Target sequence: MSGLWELEHVFDAAHCHQCQGTTKLDWVPSQALQNRRVRALNDRFRTKGLGNGTVTLTQGVQEAGQAFILATIYAVRTFSDFSEDNDPWGEHDFGAVEIDGQKVFWKLDYYDPSLEQGSENPANDALTHRVLTIMLASEY

Starting binder sequence, the first template: QVQLVESGGGLVQAEGSLRLSCLVSGDIFSFATVGWYRQAPGKQREFVARIRSAGETRYADSVRGRFTISKDNSKKTLYLQMGSLQPEDTAVYYCRLVSPSSYWGQGTQVTVSS

In silico complex, binder last:
């Protein structure tokens, strides 16, 4: 039952000192829970192609040819070398791979559904369009 | 290589405001996740705020509502607007390019007097 993990939510407490009253508070997710939800959505999109999102290849990646592109997409989809140094929030939102001696970066960004600004809540897939960008390190 | 240069630190009275700037070299700035960290004497460096290329922001709980992170891609500059400053905000503030590769600035001192 989903209720067991609700213990990770944090109350947003409101207390009236003058009236000595208590108000019923909404549950809010802890930062750790939010990070795990974002990670699950990121992983689902990156590894399975499911969810609202777009994959973008930069010019350098496109110019490297179809074999390089396919190898790179496979490496990005199977990437699992996350650490505190490269993934400090545990979101699985960027990484680096090496293909044919070329260092390649990938990253996820979270936009609103109309692609006008950043997502209001990346843990909510209905409010988020994910963009996975794959680029050569040498391009930047 | 990427270089980050902070400015805007200084001495400010409690409840005051200060705006930090960080100039980031290189075209990667517009695609990068960039942020601010701080380290008070004798404490671990801690996260303050970050902004992704699409504009999504995140703040540490201790600064939420008081600090605002923003950036200007045309100037390759990251900002931190700090309001309602308290002595506990006294620290060296570091600009950081977080992803796709990690780079740190040299830091700028912020001192909040009571």
């Amino acid at each position: 039952m989903s209720g067991l993990w609700e213990l990770e939510h944090v109350f947003d407490a409101a207390h009236c000192h003058q009236c000595q009253g208590t108000t019923k508070l909404d549950w809010v997710p802890s930062q750790a829970l939010q990070n795990r939800r974002v990670r699950a959505l990121n992983d689902r999109f990156r590894t399975k192609g499911l969810g609202n999102g777009t994959v973008t290849l930069t010019q350098g990646v496109q110019e490297a040819g179809q074999a390089f592109i396919l190898a790179t997409i496979y490496a990005v989809r199977t990437f699992s070398d996350f650490s505190e140094d490269n993934d400090p929030w545990g979101e699985h939102d960027f990484g680096a791979v090496e293909i044919d001696g070329q260092k390649v970066f990938w990253k996820l960004d979270y936009y609103d559904p109309s692609l006008e600004q950043g997502s209001e809540n990346p843990a909510n897939d209905a409010l988020t369009h994910r963009v996975l960008t794959i680029m050569l390190a040498s391009e930047y | 290589q990427v270089q980050l240069v902070e400015s805007g630190g200084g001495l400010v009275q409690a409840e005051g405001s200060l705006r930090l700037s960080c100039l980031v070299s290189g075209d990667i700035f517009s695609f990068a996740t960039v942020g601010w960290y701080r380290q008070a004497p004798g404490k671990q460096r801690e996260f303050v705020a970050r902004i992704r290329s699409a504009g999504e922001t995140r703040y540490a709980d201790s600064v939420r509502g008081r600090f605002t992170i923003s950036k200007d891609n045309s100037k390759k500059t990251l900002y931190l607007q700090m309001g309602s400053l308290q002595p506990e905000d006294t620290a060296v503030y570091y600009c950081r390019l977080v992803s796709p590769s990690s780079y740190w600035g040299q830091g700028t001192q912020v001192t909040v007097s009571s």

The target is a DUF3768 domain-containing protein from Alphaproteobacteria, a family named for a domain of unknown function. The binder is a nanobody, numbered straight along its chain rather than by an antibody scheme. Everything here, structures and outcomes alike, is computed by a model that scores the interface; nothing has been measured, and whether any of these designs binds is unknown.

The site mixes grease and charge. The target offers aromatic residues (Trp89, Phe94, Phe105, Tyr110, Tyr111, Tyr140), acids (Glu91, Asp93, Asp109) and one prominent base, Lys107. In the starting model, binder Arg50, Arg52 and Arg58 all pair with target Glu91, and Arg52 also pairs with Asp93. Binder Phe47 and Val98 lie against Trp89, while Phe31 and Ile28 lean on Tyr140. Each step below tries one or two swaps on the template, the best design so far.

## Step 1: F31V

Problem: Phe31 sits in the binder's CDR1. Its side chain packs on the target's Tyr140, and its backbone hydrogen-bonds to Lys107. Valine is also nonpolar, but smaller and not aromatic. What does the swap do?

Solution: It is predicted to be harmless, with no real change, and the template stays as it was. Val31 still packs on Tyr140 and now also on Lys107, though the backbone hydrogen bond is gone. Perhaps a smaller nonpolar side chain covers enough of the same surface.

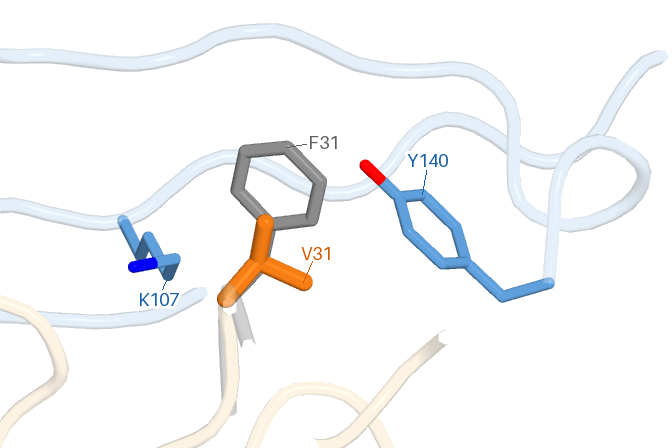
F31V, with the old side chain in gray, the new one in orange and the target's Lys107 and Tyr140 in blue. Dashes in these pictures mark polar contacts in a single prediction; only those that persist from model to model count as bonds in the text.

## Step 2: R52N/P100A

Problem: In CDR2, Arg52 forms salt bridges with the target's Glu91 and Asp93 and packs on Asp93 and Tyr110. In CDR3, Pro100 packs on Phe105. Asparagine is shorter and uncharged; alanine is smaller than proline. How does the pair fare?

Solution: Predicted affinity falls sharply, so the template is kept. The model doesn't settle on a trustworthy placement for this variant, so no new contacts can be described. Losing a positive charge opposite two acids may contribute, but the swaps come together and neither can be blamed alone.

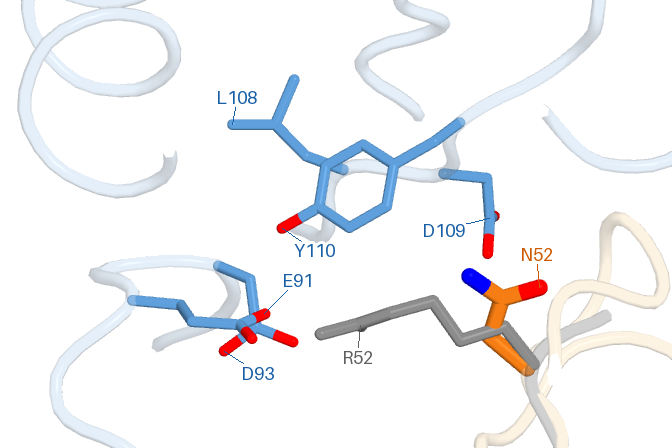
R52N laid onto the earlier design's pose, with the target's Glu91, Asp93, Leu108, Asp109 and Tyr110.

## Step 3: I28T/R96L

Problem: Ile28 in CDR1 packs on the target's Tyr140. Arg96 in CDR3 makes only slight contact with Asp85 and Pro88. One swap makes a greasy residue polar, and the other makes a charged residue greasy. Where does that leave the design?

Solution: This is a better predicted binder and becomes the new template. Leu96 packs on the target's Trp89, and binder Thr33 and Tyr37 now reach Trp89 too, while Thr28 has no steady contact. A nonpolar side chain plausibly suits Trp89 better than a charged one, though the gain belongs to the pair.

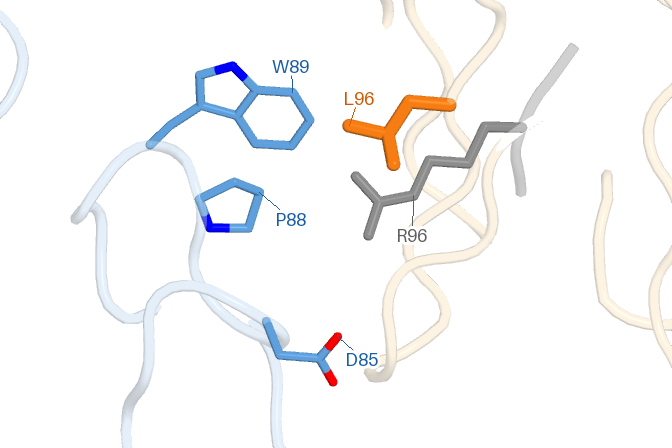
R96L beside the target's Asp85, Pro88 and Trp89.

## Step 4: R52P/A54K

Problem: Arg52 still bridges to the target's Glu91 and Asp93 and packs on Tyr110. Its neighbor Ala54 packs on Asp109 and Tyr111 and shares a backbone-to-backbone hydrogen bond with Gly118. Proline is rigid and uncharged; lysine is long and positive. What follows?

Solution: The variant scores far below the template, which stays in place. Again the model gives no dependable pose, so the new contacts are unknown. Lysine brings a positive charge, but not at position 52, where the arginine's is lost; that may matter, yet the two effects can't be separated.

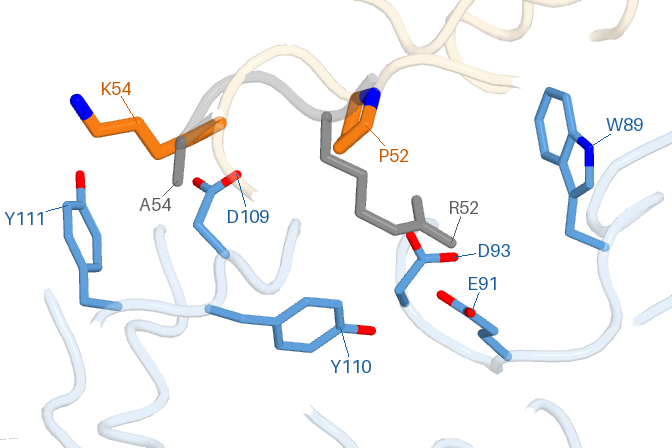
R52P and A54K, with the target's Trp89, Glu91, Asp93, Asp109, Tyr110 and Tyr111.

## Step 5: R52H

Problem: Now position 52 changes alone. Arginine has its two salt bridges, to the target's Glu91 and Asp93, and its packing on Tyr110. Histidine is shorter and aromatic, and usually carries little charge at neutral pH. Is that a fair trade?

Solution: Predicted affinity rises by a large margin, and R52H joins the template. His52 hydrogen-bonds to Asp93 and keeps the packing on Tyr110, but both salt bridges disappear. An aromatic ring that can also hydrogen-bond may suit a tyrosine beside an acid, although the contacts alone don't show why it should outdo arginine.

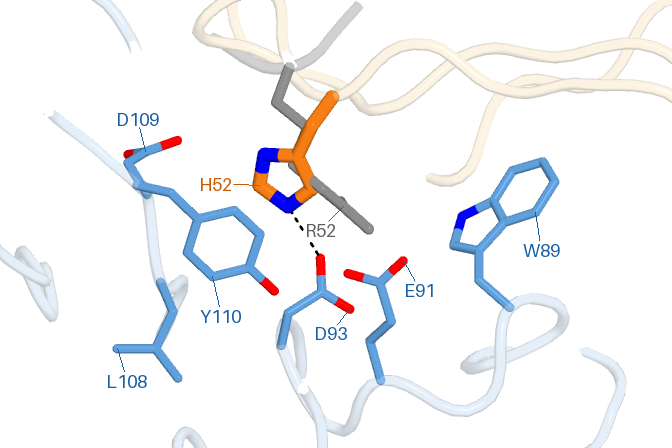
R52H, with the target's Trp89, Glu91, Asp93, Leu108, Asp109 and Tyr110.

## Step 6: V98P

Problem: Val98, in CDR3, packs on the target's Pro88 and Trp89. Proline is similar in size and nonpolar, but it restricts the backbone. Does the loop accept it?

Solution: The swap is predicted to be very harmful, and the template is unchanged. Pro98 still packs on Pro88 and Trp89, so the direct contacts don't explain the drop. Elsewhere, binder Tyr37 loses its hydrogen bond to the backbone of Pro88, and Thr28 loses its packing on Tyr140; these losses may be part of the answer.

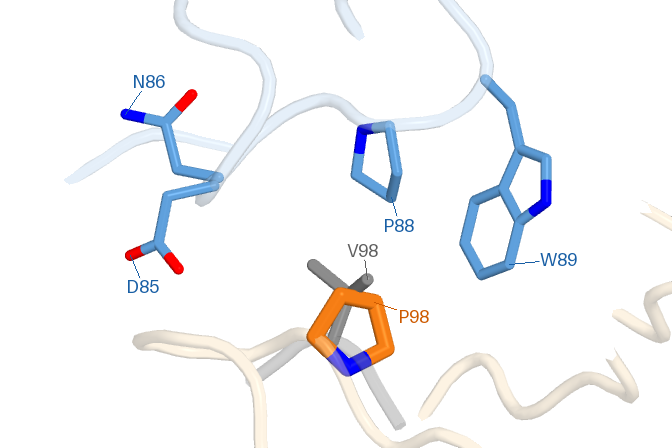
V98P, with the target's Asp85, Asn86, Pro88 and Trp89.

## Step 7: F31W/H52N

Problem: Phe31 holds the target's Lys107 through a backbone hydrogen bond, and His52 hydrogen-bonds to Asp93 and packs on Tyr110. Tryptophan is a larger aromatic; asparagine is polar but has no ring. What is the net effect?

Solution: This is a much poorer predicted binder, and the template holds. Trp31 gains plenty, packing on Phe94, Phe105, Lys107, Met135 and Tyr140 while keeping the backbone hydrogen bond. Asn52, by contrast, only grazes Lys107, Asp109 and Tyr110. The loss of the histidine's contacts may outweigh the new packing, but the pair leaves that unproven.

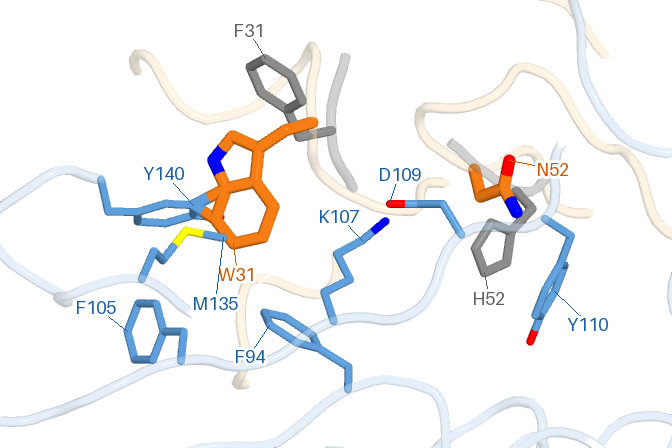
F31W and H52N, with the target's Phe94, Phe105, Lys107, Asp109, Tyr110, Met135 and Tyr140.

## Step 8: L96Y/S102K

Problem: Leu96 packs on the target's Pro88 and Trp89. Ser102, near the end of CDR3, packs on Asp85 and hydrogen-bonds to its backbone through both its own backbone and its side chain. Tyrosine adds a ring and a hydroxyl; lysine adds length and a positive charge near an acid. Does the pair pay off?

Solution: No: predicted affinity drops a long way, and the template is retained. The variant's pose is too uncertain to read contacts from. Both new side chains are bulkier than the old ones and may not fit, but this step can't say which does the damage.

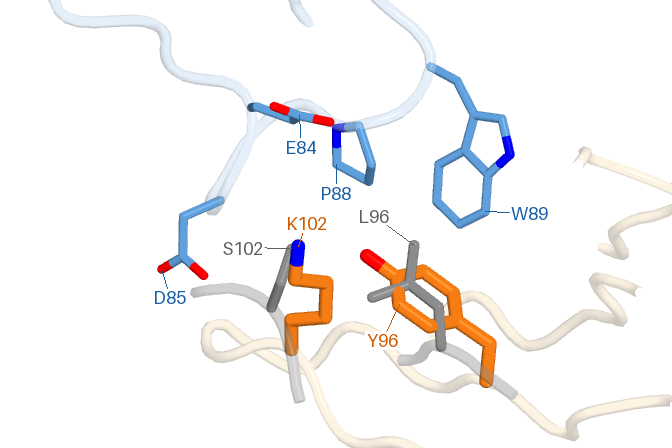
L96Y and S102K, with the target's Glu84, Asp85, Pro88 and Trp89.

## Step 9: S53E/V98S

Problem: Ser53 in CDR2 hydrogen-bonds to the target's Lys107 and Asp109, one basic and one acidic. Val98 packs on Pro88 and Trp89. Glutamate brings a negative charge, and serine swaps grease for a small polar group. How do they do together?

Solution: The design scores level with the template, which therefore stands. Glu53 forms a salt bridge with Lys107 but also sits close to Asp109, which carries the same charge; attraction and repulsion may roughly cancel. Ser98 keeps the packing on Pro88 and Trp89 and adds a hydrogen bond to Trp89.

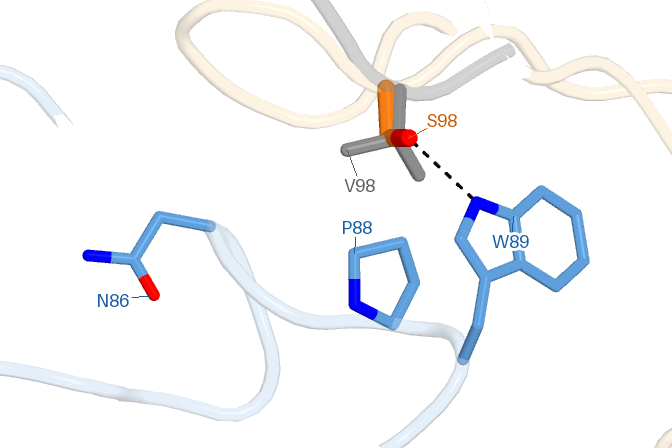
V98S, with the target's Asn86, Pro88 and Trp89.

## Step 10: T33S/S101R

Problem: Thr33 in CDR1 packs on the target's Trp89. Ser101 in CDR3 makes only marginal contact with Asp85. Serine is threonine without a methyl group, while arginine is long and positive and would sit near an acid. Does either change register?

Solution: Together they are predicted to be harmless, neither gaining nor losing, and the template carries on. Ser33 still packs on Trp89. Arg101 does no more than brush Asp85 and Asn86, so its charge seems to find no firm partner.

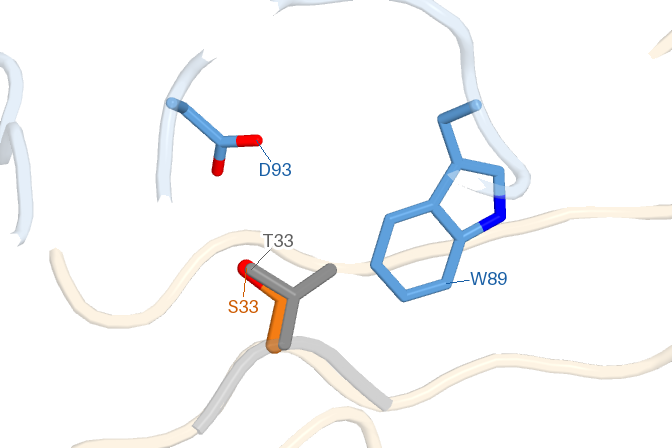
T33S, with the target's Trp89 and Asp93.

## Step 11: S53P/R58T

Problem: Ser53 hydrogen-bonds to the target's Lys107 and Asp109. Arg58, also in CDR2, forms a salt bridge with Glu91, hydrogen-bonds to Asn35 and packs on Gln34. Proline and threonine would both be uncharged replacements. What becomes of the interface?

Solution: Predicted affinity falls, and the template stays. Pro53 packs on Lys107 without the hydrogen bonds, and Thr58 hardly reaches Gln31 and Asn35. The lost pairing with Glu91 is a reasonable suspect, since threonine has no charge to offer, but proline arrives at the same time.

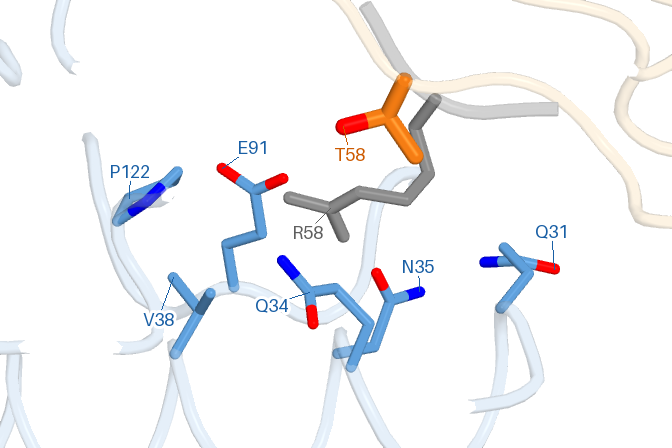
R58T, with the target's Gln31, Gln34, Asn35, Val38, Glu91 and Pro122.

## Step 12: S102R

Problem: Ser102 returns, this time alone. It packs on the target's Asp85 and holds that residue's backbone with hydrogen bonds from its own backbone and side chain. Arginine could offer Asp85 an opposite charge. Is that worth more?

Solution: Not in the model, which makes this a far poorer predicted binder; the serine remains in the template. Arg102 does form the salt bridge with Asp85 and still packs on it, but both hydrogen bonds to the backbone vanish. The small serine's hydrogen bonds may be worth more here than an added charge.

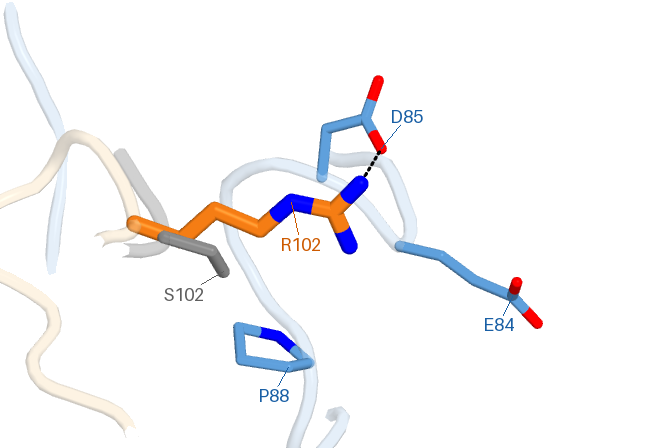
S102R, with the target's Glu84, Asp85 and Pro88.

## Step 13: T28I/Y59F

Problem: Thr28, now packing on the target's Tyr140, goes back to the original isoleucine. Tyr59 in CDR2 barely meets Gln31, and phenylalanine removes its hydroxyl. Can two such modest swaps matter?

Solution: The pair is predicted to be harmful, so the template keeps Thr28 and Tyr59. Ile28 packs on Tyr140 just as threonine does, and Phe59 touches Gln31 as lightly as before. The contacts don't explain the fall, nor which swap causes it.

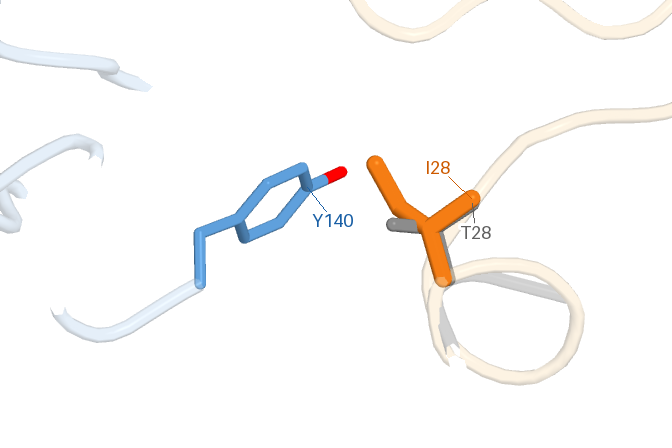
T28I beside the target's Tyr140.

## Step 14: H52R/S99T

Problem: Position 52 goes back to arginine, giving up histidine's hydrogen bond to the target's Asp93 and its packing on Tyr110. Ser99 in CDR3, in slight contact with Phe94 and Tyr140, becomes the slightly larger threonine. What does the model make of it?

Solution: The variant scores far below the template, which keeps His52. Arg52 looks busy, with salt bridges to Glu91 and Asp93, packing on Asp93 and Tyr110, and a hydrogen bond to the backbone of Leu108. Thr99 changes little. As in step 5, more charge pairing at position 52 doesn't mean a better prediction; lost hydrogen bonds from binder Tyr37 and Asp61 may contribute.

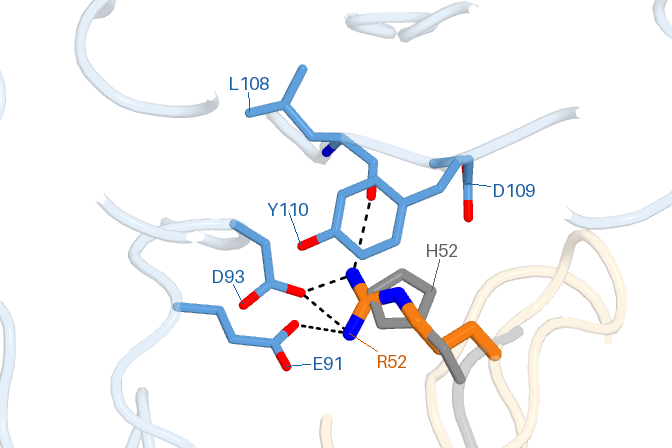
H52R, with the target's Glu91, Asp93, Leu108, Asp109 and Tyr110.

## Step 15: H52A

Problem: Alanine at position 52 strips the side chain back to a methyl group. At stake are the hydrogen bond to the target's Asp93 and the packing on Tyr110. How much do they count?

Solution: A great deal, by this prediction: affinity falls far, and histidine stays in the template. Ala52 has no steady contact with the target. Because this swap is made alone, the loss can be assigned to it, and it likely reflects the missing ring and hydrogen bond.

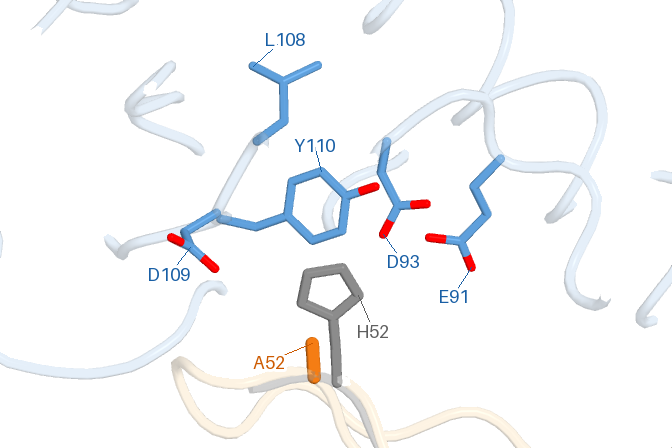
H52A, with the target's Glu91, Asp93, Leu108, Asp109 and Tyr110.

## Step 16: F31M/A32M

Problem: Phe31 keeps its backbone hydrogen bond to the target's Lys107, and neighboring Ala32 only skims Tyr140. Methionine at both positions adds flexible, nonpolar bulk. Does CDR1 take it well?

Solution: It is a much poorer predicted binder, and the template is untouched. Met31 keeps the backbone hydrogen bond and packs on Tyr140, while Met32 still only skims it. These contacts give no reason for so large a drop. Crowding from the extra bulk at position 32 is possible, but untested.

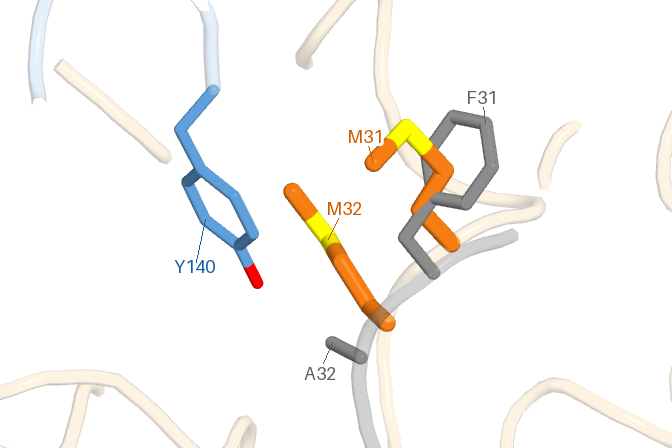
F31M and A32M beside the target's Tyr140.

## Step 17: S53M/V98P

Problem: Ser53 hydrogen-bonds to the target's Lys107 and Asp109, and Val98 packs on Pro88 and Trp89. Methionine would give up the hydroxyl for a longer nonpolar chain. Proline at 98 is the swap from step 6, now with a partner. Does the company change the result?

Solution: It does: the pair scores above the template and replaces it. Met53 packs on Asp109, and Pro98 keeps its packing on Pro88 and Trp89 while its backbone hydrogen-bonds to Tyr140. His52 now also hydrogen-bonds to Glu91 and Asp109. Methionine may leave room for these contacts, but S53M is never tried alone, so its share is unknown.

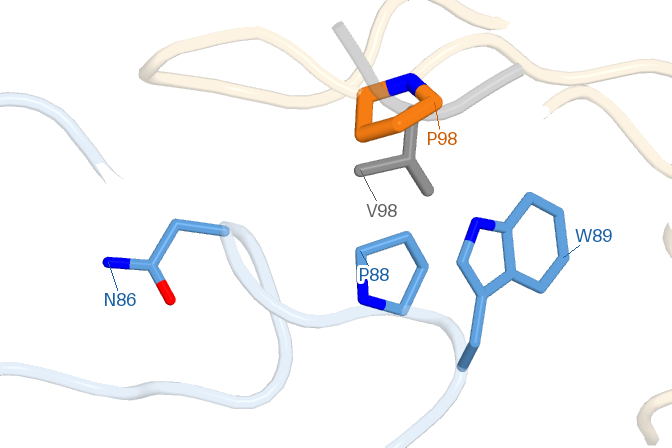
V98P, with the target's Asn86, Pro88 and Trp89.

## The best design

The design from step 17 is the overall best, and it is predicted to be a far better binder than the start. It carries I28T, R52H, S53M, R96L and V98P.

Final binder sequence: QVQLVESGGGLVQAEGSLRLSCLVSGDTFSFATVGWYRQAPGKQREFVARIHMAGETRYADSVRGRFTISKDNSKKTLYLQMGSLQPEDTAVYYCLLPSPSSYWGQGTQVTVSS

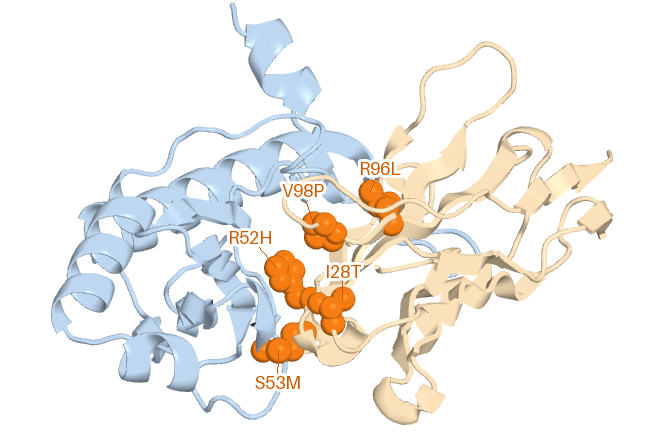
The whole final complex, with the target in pale blue, the binder in pale orange and the side chains that differ from the start as orange spheres.

## What this target wants from a binder

The predictions most clearly favor histidine at binder position 52, facing the target's Asp93 and Tyr110. Arginine and alanine each do far worse in direct comparison, and asparagine and proline appear only in failing pairs. The lesson is to want a ring that can hydrogen-bond, and not to count salt bridges as proof of strength.

Position 102 favors a small serine that holds the backbone of Asp85. Arginine alone is predicted to be very harmful there, and lysine fares badly in a pair.

Around the target's Trp89 and Pro88, the predictions favor nonpolar contact from Leu96 and residue 98, though leucine's benefit is never separated from I28T. Position 98 depends on context: proline is harmful alone but part of a gain beside Met53, and serine is harmless beside Glu53.

Arg50 and Arg58 answer Glu91 in the final model. Arg50 is never tested, and replacing Arg58 costs affinity only alongside S53P, so keeping both is the cautious choice. At position 31, valine is tolerated in the starting design, while tryptophan and methionine appear only in pairs that do much worse.

What to avoid, on these predictions, is giving up the histidine at 52, trading the serine at 102 for a long charged chain, or assuming that more contacts make a better binder.